A minibinder against 6-carboxy-5,6,7,8-tetrahydropterin synthase

The target was 6-carboxy-5,6,7,8-tetrahydropterin synthase from Candidatus Thioglobus sp.

Target sequence: MFVLKIVTDFASAHSLRDYPGDCARLHGHNWTVEMLVESEVLNDVGIAIDFREIKKQTKAVAKRLDHQYLNDIAPFDKLNPTAENIAKYFYEEVGQLINNQDVRVREVIIWETSRASVSYSQGKS

Starting binder: GLSPEEEKVLDDFYVLVKILAKQILKAYGGSLSQEQIAEMIMEAMSDFFEQNGVDLADARRGIREFLRRFLNQ

The predicted pose of the binder on its target:
Amino acid sequence: MFVLKIVTDFASAHSLRDYPGDCARLHGHNWTVEMLVESEVLNDVGIAIDFREIKKQTKAVAKRLDHQYLNDIAPFDKLNPTAENIAKYFYEEVGQLINNQDVRVREVIIWETSRASVSYSQGKS
Amino acid sequence: GLSPEEEKVLDDFYVLVKILAKQILKAYGGSLSQEQIAEMIMEAMSDFFEQNGVDLADARRGIREFLRRFLNQ
Repeated sequence: MFVLKIVTDFASAHSLRDYPGDCARLHGHNWTVEMLVESEVLNDVGIAIDFREIKKQTKAVAKRLDHQYLNDIAPFDKLNPTAENIAKYFYEEVGQLINNQDVRVREVIIWETSRASVSYSQGKS
Repeated sequence: GLSPEEEKVLDDFYVLVKILAKQILKAYGGSLSQEQIAEMIMEAMSDFFEQNGVDLADARRGIREFLRRFLNQ
């Protein structure tokens, strides 16, 4: 099993609806996205998938969130834009762009700050 | 000149300042002074400043300068 990782980022603001303690805390972050892709198969030159392709598709999804107030854009106009929901969003959306019989998204790690991250993956079914 | 990393931090800084200023004005309208808006942005970006080693006096000055232009009629 080969696991390839790329890192990208986006800048966005968000608030958490119904958050206990501080009401609707408004925060701005430079979010870091770690995208992990797995494959058991190499092509004739020994490559599972080009890092540039993973980065391109991950950046395409990040672009939807970049320079935004997340609470105004789907699906975060209905879901709280938590690091957890953002991680799941990247997992599902990038998976739709790159997953095939040989290659799939394994895990997404979202860093809200340099000290706090959330990982999302799906276990084997 | 600035390194590519420093340029990115500066770009992200002003992007976030603009987003936050818009949201604060939307929520509070004209009831807040420029200084109150600046302090709310400072608070909302506290993690950004810590993460990127941004000097708070420089950040406050940049936010005040941005707001003066942004709120100018």

All structures and binding outcomes described here were computed, not measured.

Following swaps of binder lysine 26 to glutamate and alanine 44 to phenylalanine, predicted binding was essentially unaltered. Phe44 kept alanine's backbone hydrogen bond to target Gly28 and laid its ring against target Cys23 and Leu26, while position 26 lost a glancing contact with target Asp72. The starting design remained the incumbent.

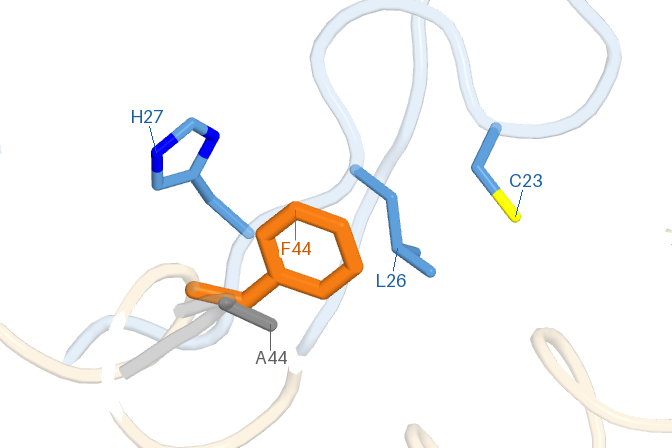
Alanine 44 to phenylalanine near target Cys23 and Leu26, with the old side chain gray, the new one orange and target residues blue. In every panel, a dashed line is a polar contact in that particular model; a bond that most other predictions lack is treated as absent in the text.

The variant with valine 15 to serine, leucine 16 to asparagine and lysine 26 to isoleucine was impaired in modelled binding. Ser15 still met target His67, but where Leu16 had covered target Ala11, Ser12, Gly28 and His29, polar Asn16 reached only Gly28. The lost hydrophobic cover was a likely cause.

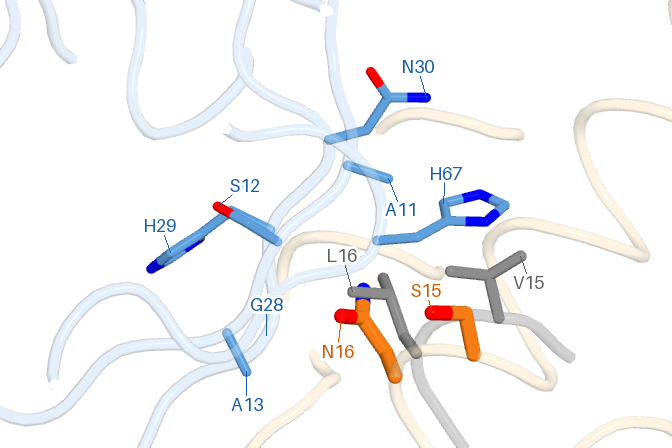
Leucine 16 to asparagine and valine 15 to serine, near target Ala11, Gly28 and His67.

The design with leucine 20 to methionine, isoleucine 24 to arginine and alanine 44 to phenylalanine lost much of its predicted affinity. It could not be placed reliably on the target. Since Phe44 had been tolerated earlier, suspicion fell on replacing Leu20 and Ile24, both hydrophobic partners of target Leu26.

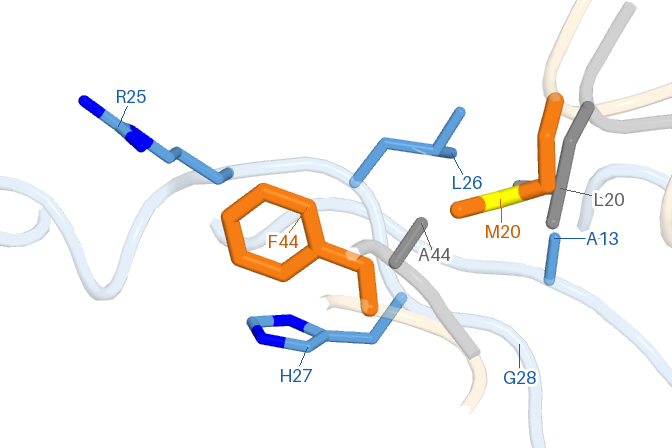
Alanine 44 to phenylalanine and leucine 20 to methionine, near target Leu26 and Gly28.

Leucine 20 to phenylalanine, glutamine 23 to phenylalanine and lysine 26 to isoleucine gave a far worse predicted binder. No dependable complex emerged. Leu20 and Gln23 had rested against target Leu26 and Tyr69 respectively, and two rings a helical turn apart may have crowded that patch.

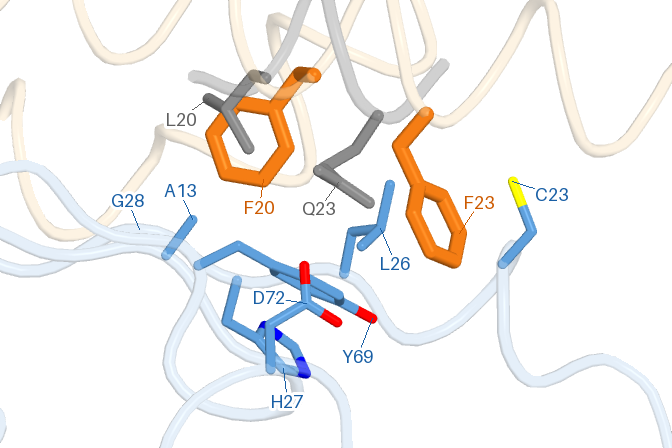
Leucine 20 and glutamine 23 to phenylalanine, near target Leu26 and Tyr69.

Following alanine 44 to leucine, aspartate 47 to glycine and glutamate 50 to arginine, computed binding was greatly reduced, and the bound arrangement was uncertain. Glu50 had formed a salt bridge with target Arg115, which arginine might repel. Glycine also removed a side chain that had met target Thr113, and may have loosened the binder's second helix.

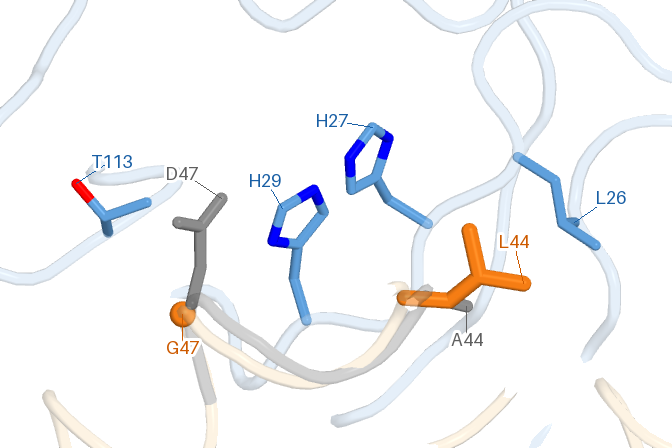
Alanine 44 to leucine and aspartate 47 to glycine, near target His27 and Thr113.

The variant with glutamine 23 to isoleucine and aspartate 47 to proline was impaired in predicted binding. Ile23 touched target Leu26 as well as Tyr69, but binder Ile19 lost that tyrosine. Pro47 met target His27 and His29 instead of Thr113 and, lacking an amide hydrogen, may have strained its helix.

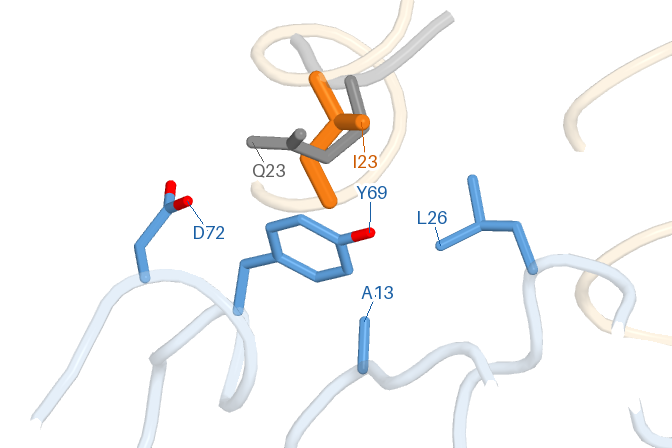
Glutamine 23 to isoleucine, near target Leu26 and Tyr69.

The design with leucine 16 to glutamate and glutamate 50 to glutamine lost modelled affinity sharply and found no reliable seat. Placing a charge where leucine had covered target Ala11 and Gly28 was plausibly costly, and neutral Gln50 could not keep the salt bridge to target Arg115.

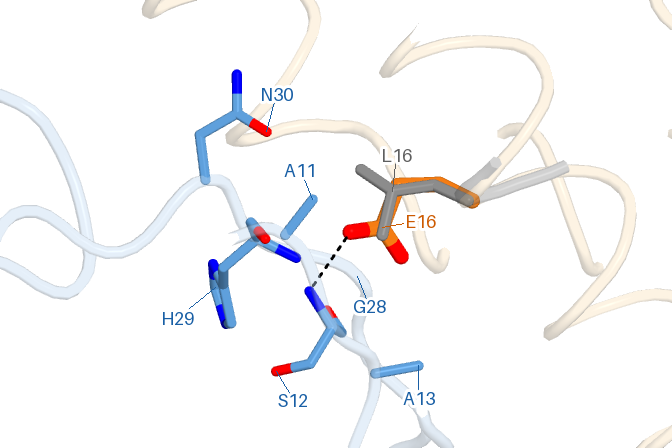
Leucine 16 to glutamate, near target Ala11, Ser12 and Gly28.

Aspartate 11 to tyrosine, leucine 20 to isoleucine and valine 54 to methionine gave a better predicted binder. Asp11 had lacked a steady partner, whereas Tyr11 lay against target His67, to which binder Asp12 now hydrogen-bonded. Ile20 stayed on target Leu26, and Met54, in a loop, made no lasting contact. The aromatic contact was a plausible source of the gain, though no swap was tested alone. All three passed into the new incumbent.

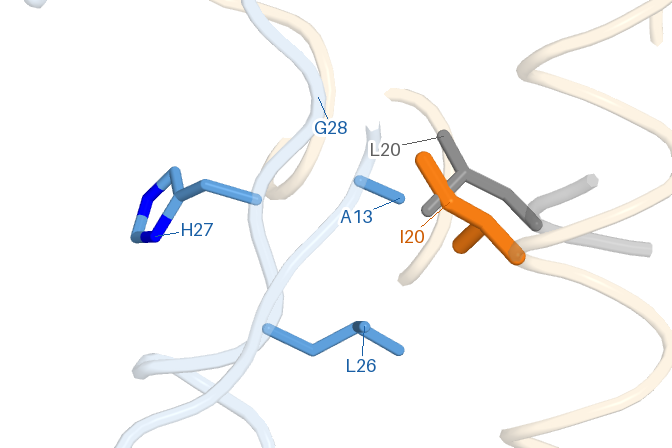
Leucine 20 to isoleucine, near target Ala13 and Leu26.

Following isoleucine 19 to glutamine and glutamine 23 to phenylalanine, predicted binding fell steeply, leaving no trustworthy complex. Ile19 had spanned target His67, Gln68 and Tyr69, where a polar amide may have been a poor substitute. Phe23 might also have been too bulky beside target Leu26 and Tyr69.

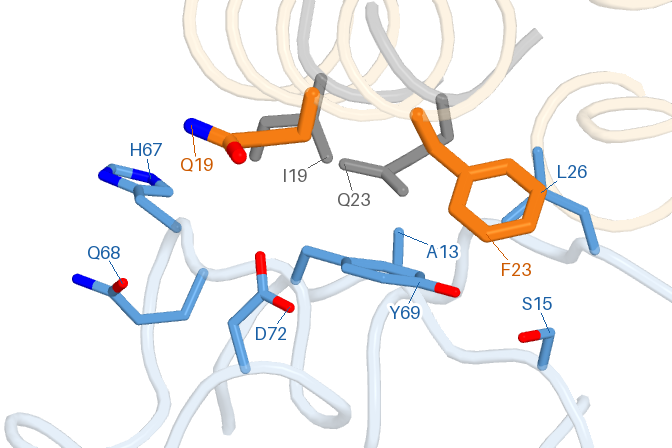
Isoleucine 19 to glutamine and glutamine 23 to phenylalanine, near target Gln68 and Tyr69.

The variant with aspartate 12 to proline, alanine 44 to glutamate and aspartate 47 to leucine was severely impaired in computed binding, and its placement was unresolved. Proline could not supply Asp12's hydrogen bond to target His67 and may have bent the first helix. The other swaps may have disturbed the fit against target Gly28, His29 and Thr113.

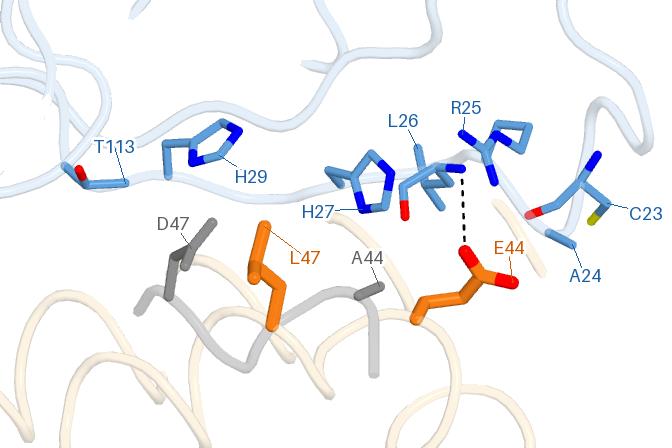
Alanine 44 to glutamate and aspartate 47 to leucine, near target His27, His29 and Thr113.

The design with tyrosine 11 to glutamate, isoleucine 20 to leucine and glutamine 23 to glutamate roughly kept its predicted affinity. Each new side chain retained its predecessor's target partners: His67 for Glu11, Leu26 for Leu20, and Leu26 and Tyr69 for Glu23. That continuity may have mattered more than Glu23's proximity to the like charge of target Asp72. The incumbent stood.

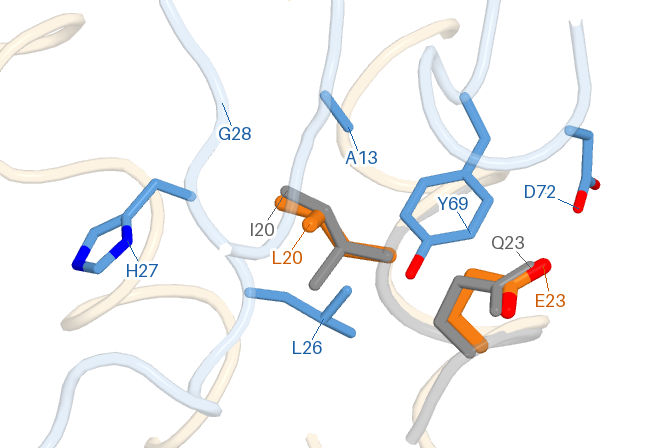
Glutamine 23 to glutamate and isoleucine 20 to leucine, near target Leu26, Tyr69 and Asp72.

Tyrosine 11 to histidine and isoleucine 20 to leucine gave a worse predicted binder. Leu20 again met target Leu26, but His11 only grazed target His67. Because the preceding design had tolerated Leu20, the thinner contact at position 11 seemed the likelier explanation.

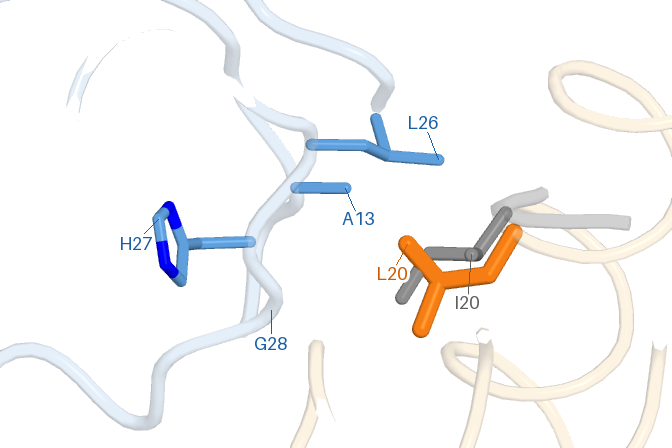
Isoleucine 20 to leucine, near target Ala13 and Leu26.

Following glutamine 51 to lysine and leucine 56 to proline, modelled binding was enhanced. Lys51 kept glutamine's hydrogen bond to the backbone of target Asn30, laid its longer chain along that residue and added a hydrogen bond to target Thr32. Position 56 had no steady target contact before or after, so lysine's reach was the more evident explanation, although proline could have acted through the fold. Both swaps joined the incumbent.

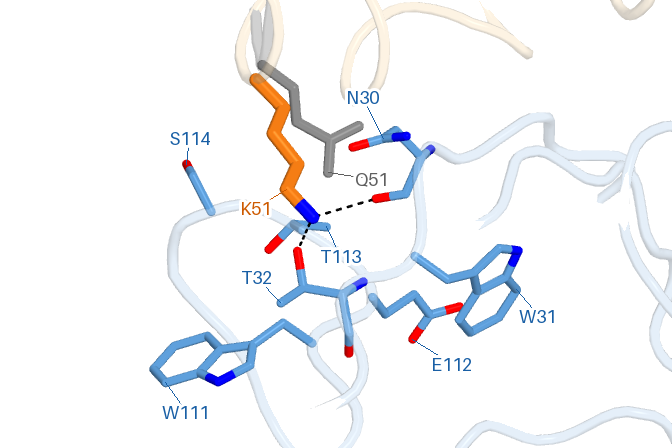
Glutamine 51 to lysine, near target Asn30 and Thr32.

The variant with lysine 8 to glutamate, valine 15 to tyrosine and leucine 16 to phenylalanine was heavily impaired in predicted binding, with no well-defined complex. Glu8 reversed the charge that had paired with target Asp9, and the two rings may have overfilled the space beside target His67, Ala11 and Gly28.

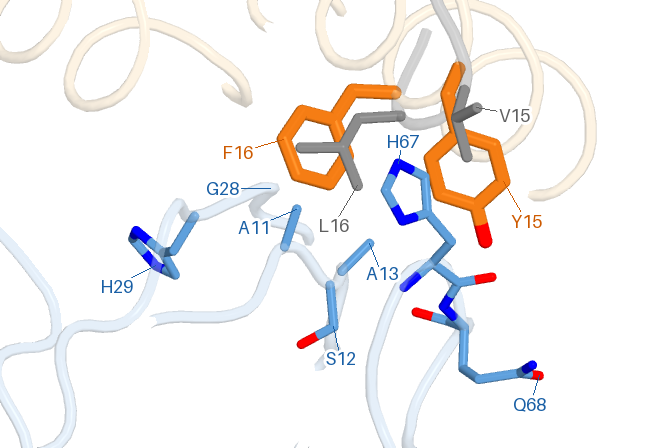
Leucine 16 to phenylalanine and valine 15 to tyrosine, near target Ala11, Gly28 and His67.

The design with alanine 27 to arginine and phenylalanine 48 to histidine lost computed affinity. Unlike alanine, Arg27 hydrogen-bonded to target Ser15 and the backbone of target Ala24. However, His48 merely brushed target Gly28 and Asn30, where Phe48 had rested on Asn30, and binder Ile20 lost contact with target Ala13. The new bonds apparently did not repay the lost packing.

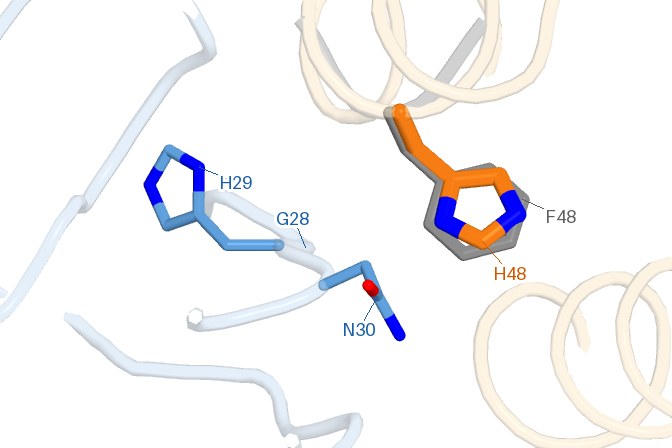
Phenylalanine 48 to histidine, near target Gly28 and Asn30.

Tyrosine 11 to glutamate, glutamine 23 to alanine and alanine 44 to serine gave a much worse predicted binder. Glu11 still met target His67, but the short Ala23 no longer reached target Tyr69. Ser44 kept the bond to target Gly28 and exchanged one with target His27 for one with the backbone of target Leu26. These modest shifts did not fully explain so large a loss.

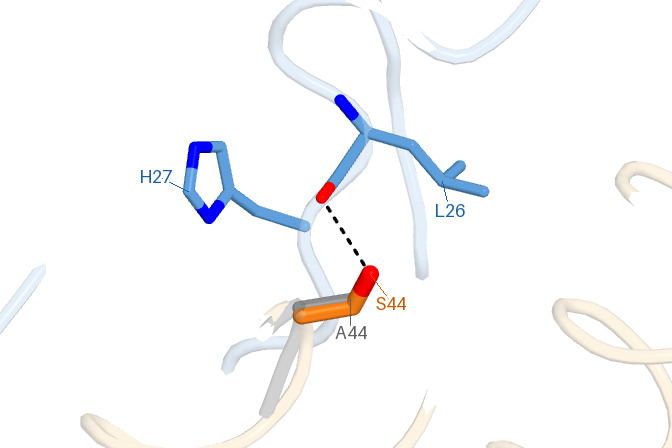
Alanine 44 to serine, near target Leu26 and His27.

Following isoleucine 19 to glutamate, glutamate 43 to aspartate and alanine 44 to asparagine, predicted binding was greatly reduced. Ile19 had pressed against target Gln68 and Tyr69, whereas Glu19 only skimmed target Ala13 and Tyr69, again suggesting a need for hydrophobic bulk there. Positions 43 and 44 both lost touch with target His27, although Asn44 met target Leu26 and kept the Gly28 bond.

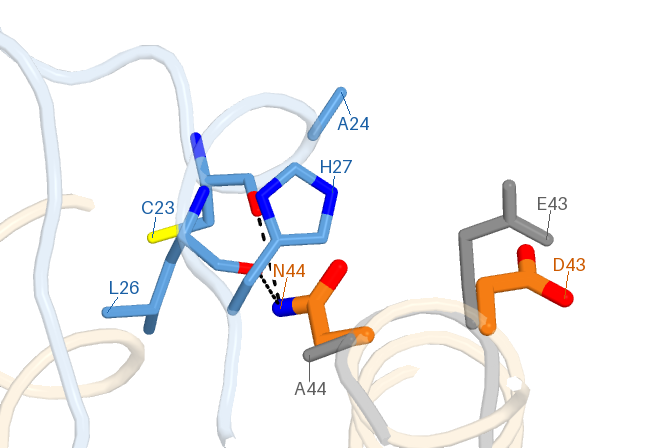
Alanine 44 to asparagine and glutamate 43 to aspartate, near target Leu26 and His27.

The best design overall carried Tyr11, Ile20, Lys51, Met54 and Pro56. It was predicted to bind far better than the starting binder, through a confidently modelled interface.

Final binder: GLSPEEEKVLYDFYVLVKIIAKQILKAYGGSLSQEQIAEMIMEAMSDFFEKNGMDPADARRGIREFLRRFLNQ

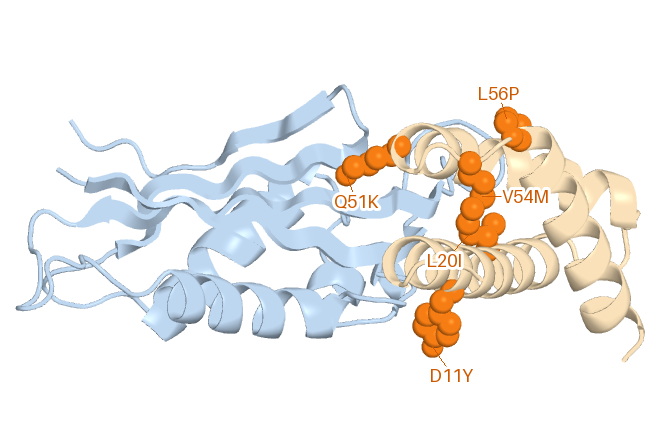
The final complex, with the target pale blue, the binder pale orange and side chains that differ from the start as orange spheres.

The predictions favored aliphatic side chains along the binder's first helix: Val15 against target His67, Leu16 against target Ala11, Ser12 and Gly28, Ile19 against target Gln68 and Tyr69, and isoleucine or leucine at position 20 against target Leu26. Around these, they favored a residue at position 11 that lay well against target His67, such as tyrosine, a hydrogen bond from Asp12 to that histidine, and glutamine or glutamate at position 23 to reach target Tyr69.

On the second helix, the favored arrangement had the backbone of Ala44 bonded to target Gly28, Asp47 against target His29 and Thr113, Phe48 on target Asn30, and Lys51 reaching target Asn30 and Thr32. Salt bridges joined binder Lys8 to target Asp9 and binder Glu50 to target Arg115. Although every swap came in company, the predictions argued against breaking those pairs, placing polar residues at binder position 16 or 19, crowding the aliphatic face with rings, or putting proline or glycine within the contacting helices.